Side-chain changes in an antibody Fv modelled against a polyhydroxyalkanoic acid system protein

A surface that places exposed aromatic rings beside charged and hydroxyl side chains asks a binder to cover the former without stranding the latter. The site studied here, on a polyhydroxyalkanoic acid system protein from Gammaproteobacteria, posed this problem. Nothing was measured, and every structure and outcome below came from computational prediction.

Target sequence: MSQISVERSHSLGLETARAKVGALAEKLTRDYGVECRWEGDTLQFSRTGVDGRIEVGEDKVRVDATLGFFFSALSSQIEHEIEKKLDKALQA

Starting Fv: VH: EVQLQESGPSLVKPSQTLSLTCSVTGVSITRNWWNWIRKFPGNKFEYMGYISRIGSTYYNPSLKSRISFTRDTSKNQFYLKLNSVTTEDTATYYCAIIEEGIWGAGTTVTVSS VL: DVVMTQSPVSLPVSLGDQASISCRSSQSLVFFNGMILLHWFLQKPGQSPKLLIYKASNRFSGVPDRFSGSGSGTDFTFKISRVEAEDLGVYFCFQDKKNPYTFGGGTKLEIK

This is the structural model for those sequences.
């Protein structure tokens, strides 16, 4: 079992950042079949072998994910993809 | 060493509710994805669904209105409830961590009058 | 649902023979970053299923190297280079790319 933690700063403010993360969640659902659910300003996501959260703040976004056995060998590739998608989503 | 053991009735009457327990040792149920799978007579498997390490559930649409999963983290057990059973629910029921290749021994349930 | 079709249904062999089992899926099992969510299990008589091959071609821990898997997309093959008596039982392919996850119908490996 592997853990991923990624944090990014942004200057969008909470409402805009939350909207950008929501759009990312819709893409994750469409492309990877991940179930997404907001709990306050934290987006929960899950499928078998992968779950985690995206915490949205005024000037930071943090992604924490846990990977089961089938996905653990790709931890670096998944982390890199999360970083890319988050960087793109948080562009002003 | 992680071990899973199914338990419950071996015989259930049609229209009743089947209730099964999976008892887990060697790891907390908050740390994996827990699956229910059944094998019908004739070597046909059906995936029934999972309860995730955070308690989220998925149910096979073929069973959805009839099936529910719950858990008790203090007892380190998770549960299957299947309502309104028919003879077509006769099967061996397994709990499993598919990704780690760990299955319980299975429990055979017969639905008969 | 993703339909998983195995062939043959029964595979009689002599000990020491090579065995080959086919699994075909109704949809591609390729997932994130080229990962293939197709796995092979063996159920020996009176036992729980055992994971042999995961993600199409990776041997699970403790599985002898006479077992191998290959394929991508929708066509997959499982092979035993030299069948031993302990290999007898029913082999299943299984996909966990798309819910509901589905199993093949099984291939019974048995002595001629």
């Amino acid at each position: 079992m592997s853990q991923i933690s990624v944090e990014r700063s942004h200057s969008l403010g909470l409402e805009t950042a939350r909207a950008k993360v929501g759009a990312l969640a819709e893409k994750l659902t469409r492309d990877y079949g991940v179930e997404c659910r907001w709990e306050g300003d934290t987006l929960q996501f899950s499928r078998t072998g992968v779950d985690g959260r995206i915490e949205v703040g005024e000037d930071k976004v943090r992604v924490d994910a846990t990977l089961g056995f089938f996905f653990s060998a790709l931890s670096s590739q998944i982390e890199h993809e999360i970083e890319k998608k988050l960087d793109k989503a948080l562009q002003a | 060493e992680v071990q899973l053991q199914e338990s419950g009735p071996s015989l259930v009457k049609p229209s009743q509710t089947l209730s099964l327990t999976c008892s887990v040792t060697g790891v907390s149920i908050t740390r994996n994805w827990w699956n229910w799978i059944r094998k019908f007579p004739g070597n046909k498997f059906e995936y029934m669904g999972y309860i995730s390490r955070i308690g989220s559930t998925y149910y096979n649409p073929s069973l959805k209105s009839r099936i529910s999963f719950t858990r008790d983290t203090s007892k380190n057990q998770f549960y299957l409830k299947l309502n309104s059973v028919t003879t077509e629910d006769t099967a061996t029921y397994y709990c499993a961590i598919i990704e780690e290749g760990i299955w319980g021994a299975g429990t055979t349930v017969t639905v008969s009058s | 649902d993703v339909v998983m079709t195995q062939s043959p249904v029964s595979l009689p062999v002599s000990l020491g023979d090579q065995a080959s089992i086919s699994c075909r899926s109704s949809q591609s099992l390729v997932f994130f970053n080229g990962m293939i969510l197709l796995h092979w299990f063996l159920q020996k008589p009176g036992q729980s299923p055992k994971l042999l091959i995961y993600k199409a071609s990776n041997r699970f821990s403790g599985v002898p190297d006479r077992f191998s898997g290959s394929g991508s997309g929708t066509d997959f093959t499982f092979k035993i280079s030299r069948v031993e008596a302990e290999d007898l039982g029913v082999y299943f392919c299984f996909q966990d790319k798309k819910n509901p996850y589905t199993f093949g119908g099984g291939t019974k490996l048995e002595i001629k």

Binder residues are marked HC (heavy chain) or LC (light chain), and unmarked residues belong to the target. Numbering runs sequentially along each chain. At the start, the light chain covered much of a helical patch containing Phe69, Phe70 and Phe71, while HC Trp33 lay along the strand and turn from Arg47 to Asp51. Each round was built on and compared with the best design so far, called the working design.

In round 1, LC Y54I left predicted affinity about the same and was not kept. The framework tyrosine had rested against Phe69 and Phe70, whereas isoleucine reached only Phe70. Its contact with Phe69 therefore seemed dispensable.

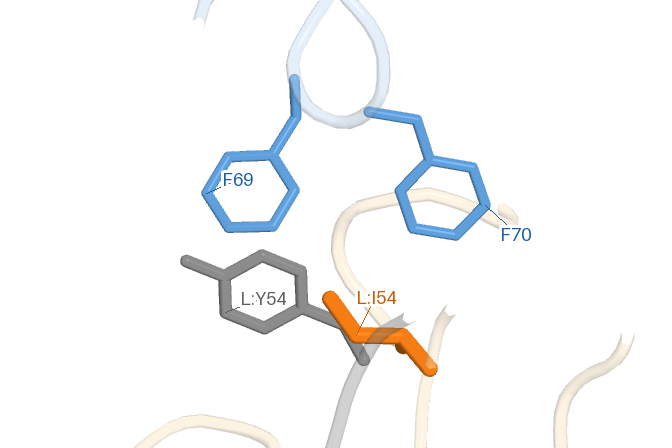
LC Y54I beside Phe69 and Phe70, with the old side chain gray, the new one orange and target residues blue. Here and below, any dashes link polar atoms that lie close in one sampled model; the text counts only contacts that most of the models share.

Round 2 introduced HC E99Y, which was predicted to impair binding. In CDR-H3, the glutamate had hydrogen-bonded to the backbone of Phe69 and Phe70. Tyrosine bonded instead to Arg47 and Thr48 and touched more of the target, while LC Tyr101 lost its bond to Thr48. A carboxylate suits exposed backbone amides, and the new contacts apparently could not replace that pairing.

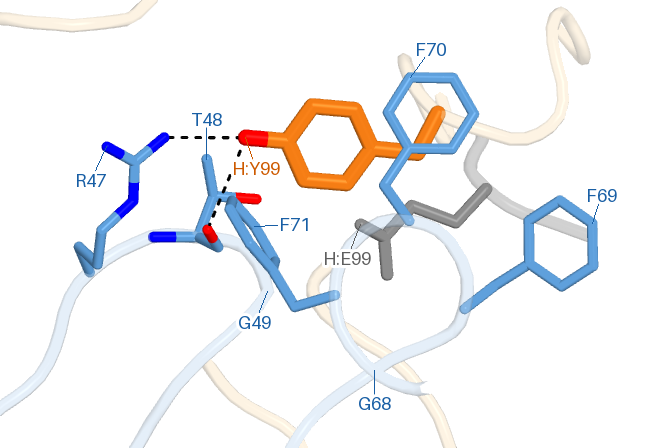
HC E99Y with Arg47, Thr48, Phe69 and Phe70.

With LC F31S, Y54N and Y101L in round 3, the modelled interface deteriorated sharply. The original rings had covered Tyr32, Arg47 and Phe71 (LC Phe31), Phe69 and Phe70 (LC Tyr54), and Thr48 (LC Tyr101). The variant could not be placed reliably, so its contacts were unknown and no single change could be blamed.

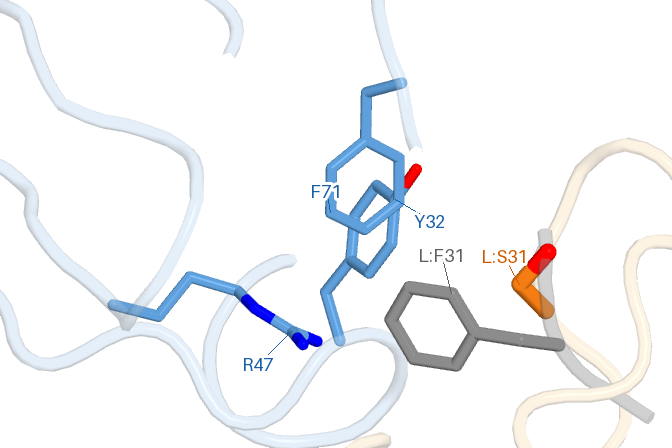
The LC F31S position with Tyr32, Arg47 and Phe71.

HC I98L, in round 4, was computed to be unfavorable. Both side chains merely grazed Phe70 from CDR-H3, so the contacts did not explain the result.

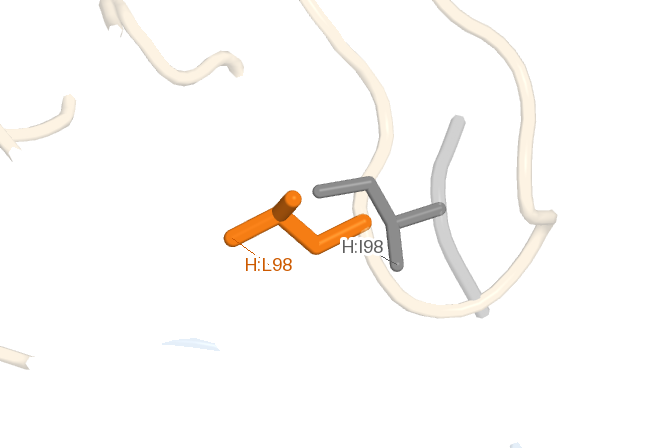
HC I98L, with no target residue near enough to be drawn.

Round 5 combined HC R31G with LC Y54S and Y101S, and predicted affinity was essentially unchanged. HC position 31 only brushed Met1 in either form. LC Ser54 still met Phe70 but not Phe69, and LC Ser101 gave up the hydrogen bond and packing at Thr48. Neither tyrosine appeared essential in this setting. The starting sequence remained the working design.

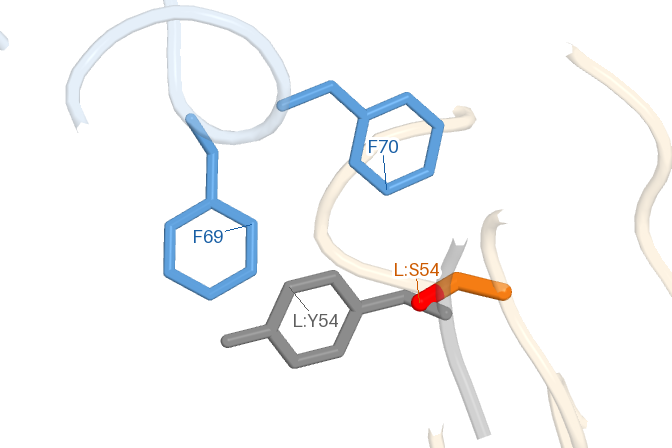
LC Y54S with Phe69 and Phe70.

In round 6, HC R53P and I54R together with LC N33F were predicted to boost binding. In CDR-H2, proline surrendered the salt bridge to Asp51 and the hydrogen bond to Thr66. The new HC Arg54 took over the salt bridge and added backbone hydrogen bonds with Asp51, where isoleucine had hardly made contact, although it lay near the like charge of target Arg53. In CDR-L1, LC Phe33 spread across Leu74, Gln77 and Ile78, where asparagine had met only Gln77. Either the relocated charge or the added nonpolar cover could have helped. All three changes entered the working design.

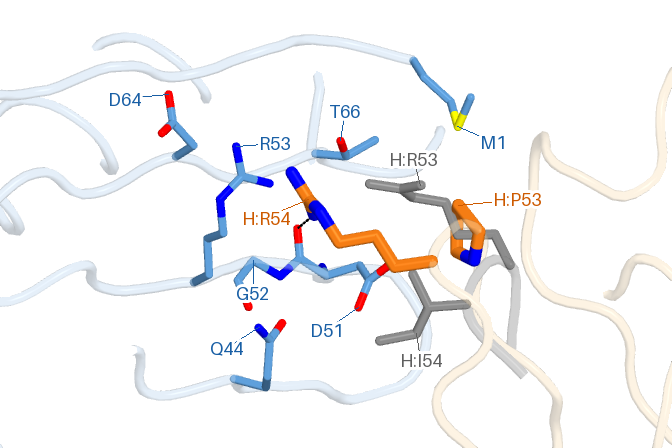
HC I54R and R53P with Asp51, Gly52, Arg53 and Thr66 of the target.

Round 7 brought HC R54H with LC F32M and M35K, which were computed to be roughly neutral and were not retained. Histidine still hydrogen-bonded to Asp51, shedding both the salt bridge and the proximity of like charges, losses that may have offset each other. LC Met32 stayed on Tyr32, and LC Lys35 kept Leu74 but left Phe71.

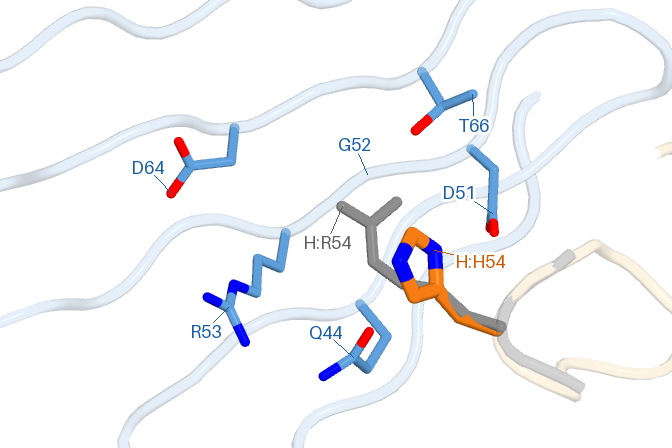
HC R54H with Asp51, Gly52 and Arg53 of the target.

HC S56I made no appreciable difference to predicted affinity in round 8 and was set aside. Serine had sat at the CDR-H2 fringe, and isoleucine reached the strand at Gln44, Phe45 and Ser46. Meanwhile HC Trp33 slipped away from Thr66 and Leu67, so the added packing may have been merely a trade.

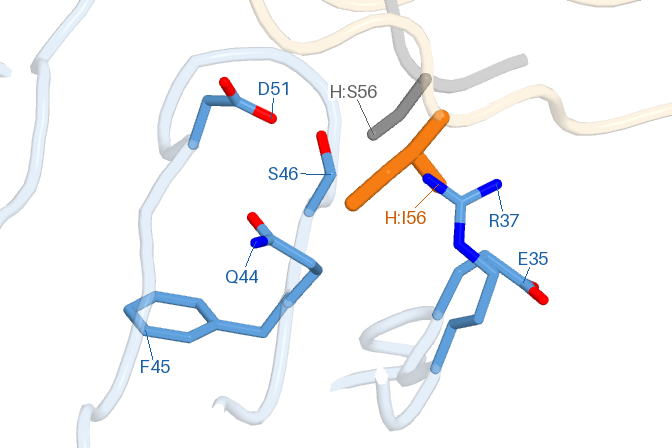
HC S56I with Gln44, Phe45 and Ser46.

For LC F32P, I36T and D96W in round 9, predicted affinity was higher. In CDR-L3, tryptophan preserved the aspartate's backbone hydrogen bond to Arg47 and added packing against Thr48, Phe70 and Phe71. LC Pro32 held the Tyr32 contact and also met Asp31, while LC position 36 made no lasting contact either way. An indole bridging the turn and the aromatic patch was a plausible cause, though it was not tested alone. The three changes were carried forward.

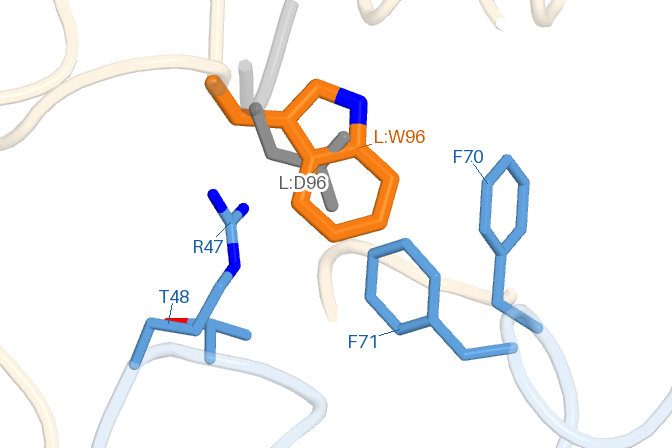
LC D96W with Arg47, Thr48, Phe70 and Phe71.

Round 10 paired HC W33F and Y58F with LC F31P, and these were predicted to diminish binding. Lacking the indole NH, HC Phe33 lost the hydrogen bond to the Arg47 backbone, and it no longer reached Thr66 or Leu67. LC Pro31 abandoned Tyr32 and Phe71, whereas HC Phe58 stayed against Glu35. The first and last of the three changes were thus the likelier causes.

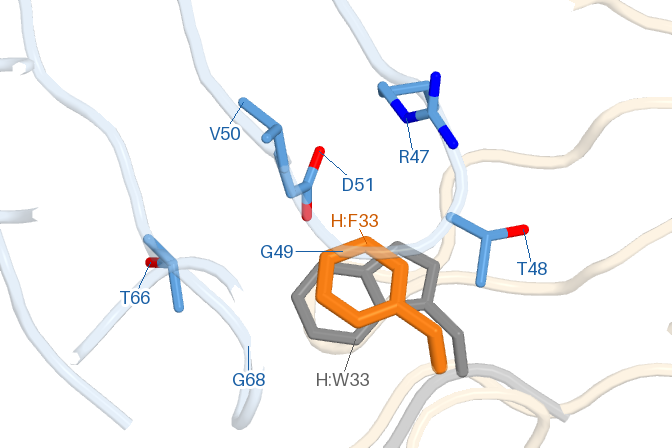
HC W33F with Arg47 through Asp51, Thr66 and Gly68.

In round 11, HC S52T was applied, and the modelled interface improved. Threonine retained the serine's hydrogen bond to Asp51 and also packed against that residue. HC Pro53 and HC Arg54 regained contacts there, and HC Trp33 added a bond to the Val50 backbone, although some contacts with Thr48 were lost. The extra methyl group may have settled CDR-H2 against the strand. This became the working design.

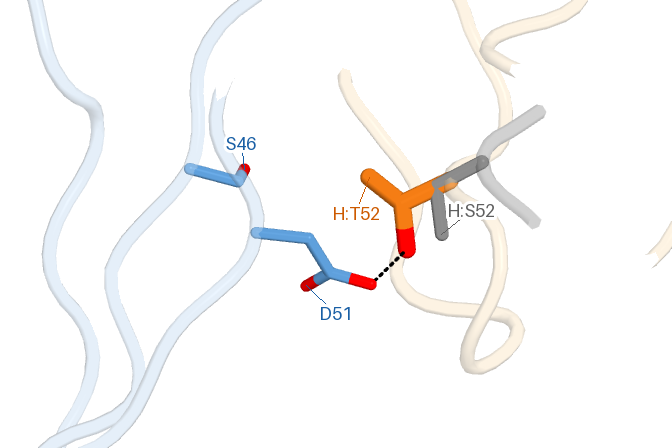
HC S52T with Ser46 and Asp51.

Predicted affinity was lower with HC R54L and LC P32F and W96D in round 12. Leucine kept the backbone bond to Asp51 but lost the salt bridge and the hydrogen bonds to Gln44 and Gly52. LC Phe32 still met Tyr32. LC Asp96 formed a salt bridge with Arg47 but uncovered Thr48, Phe70 and Phe71. The new ion pair apparently did not repay the combined losses.

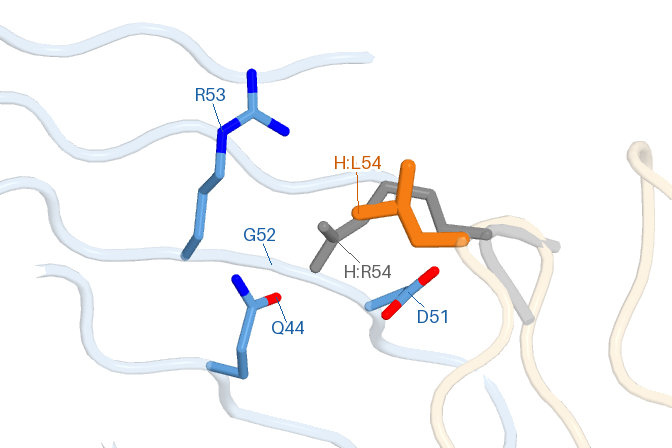
HC R54L with Gln44, Asp51, Gly52 and Arg53 of the target.

Round 13 introduced HC P53K and E99L with LC F33L, a set computed to be strongly unfavorable. HC Lys53 touched Asp51 and Thr66 without forming a salt bridge, and LC Leu33 kept the nonpolar contacts but fell short of Glu81. HC Leu99 could not hydrogen-bond to the Phe69 and Phe70 backbone. That loss echoed round 2 and was the leading suspect, though the other changes may have contributed.

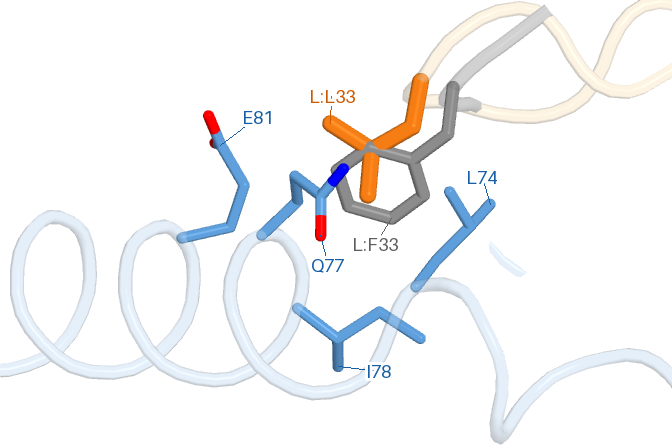
LC F33L with Leu74, Gln77, Ile78 and Glu81.

HC Y50H was predicted to impair binding in round 14. In the working design, this CDR-H2 tyrosine lay against Ser46 and Arg47 and hydrogen-bonded to both. The shorter histidine bonded to Thr48 instead, and HC Asn35 lost its own bond to Thr48. The reach of the phenolic hydroxyl seemed to matter.

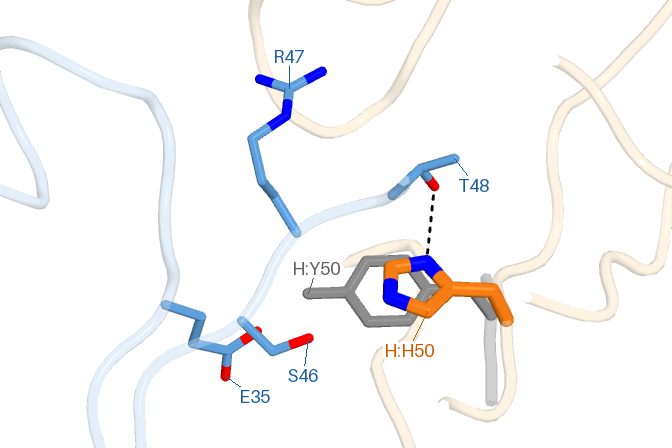
HC Y50H with Ser46, Arg47 and Thr48.

Under HC P53V and S56N with LC Y101Q in round 15, the modelled interface deteriorated. Valine added contact with Thr66, and asparagine gained hydrogen bonds to Arg37 and Asp51. Glutamine, however, lost the tyrosine's bonds to Thr48, from which HC Asn35 and HC Ile98 also withdrew. Because LC Y101S had been tolerated in round 5, losing the tyrosine was not clearly a sufficient explanation.

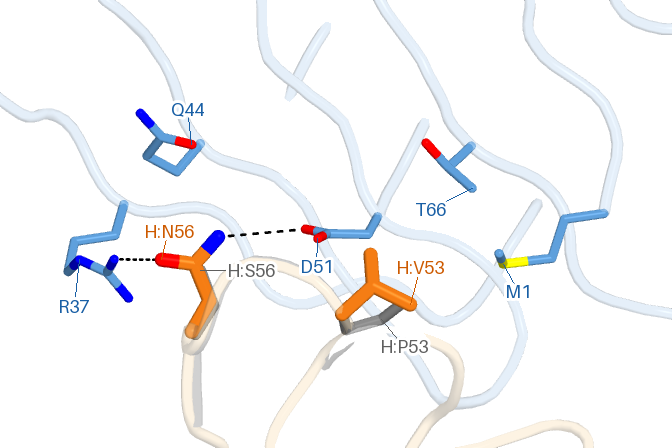
HC S56N and P53V with Arg37, Asp51 and Thr66.

The best design overall came from round 11. It carried HC S52T, R53P and I54R and LC F32P, N33F, I36T and D96W. Its interface was modelled with confidence, and its predicted affinity was much higher than that of the starting Fv.

Final Fv: VH: EVQLQESGPSLVKPSQTLSLTCSVTGVSITRNWWNWIRKFPGNKFEYMGYITPRGSTYYNPSLKSRISFTRDTSKNQFYLKLNSVTTEDTATYYCAIIEEGIWGAGTTVTVSS VL: DVVMTQSPVSLPVSLGDQASISCRSSQSLVFPFGMTLLHWFLQKPGQSPKLLIYKASNRFSGVPDRFSGSGSGTDFTFKISRVEAEDLGVYFCFQWKKNPYTFGGGTKLEIK

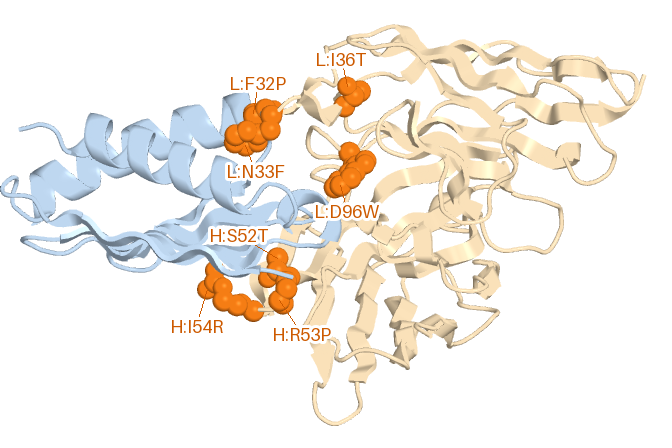
The whole final complex, with the target pale blue, the binder pale orange and side chains that differ from the start as orange spheres.

Taken together, the predictions favored aromatic cover for the target's nonpolar surface and precisely placed polar groups along its backbone and at Asp51. Single changes supported glutamate at HC 99 for the Phe69 and Phe70 backbone, tyrosine at HC 50 for Ser46 and Arg47, threonine at HC 52 for Asp51, and isoleucine over leucine at HC 98. Grouped changes pointed less certainly to tryptophan at HC 33 and LC 96, phenylalanine at LC 31 and LC 33, and proline at HC 53 followed by a hydrogen-bonding residue such as arginine or histidine at HC 54. LC 54 and HC 56 appeared more permissive. The predictions argued against shrinking the central rings, removing the HC 99 carboxylate, or giving up established backbone hydrogen bonds for additional contacts elsewhere.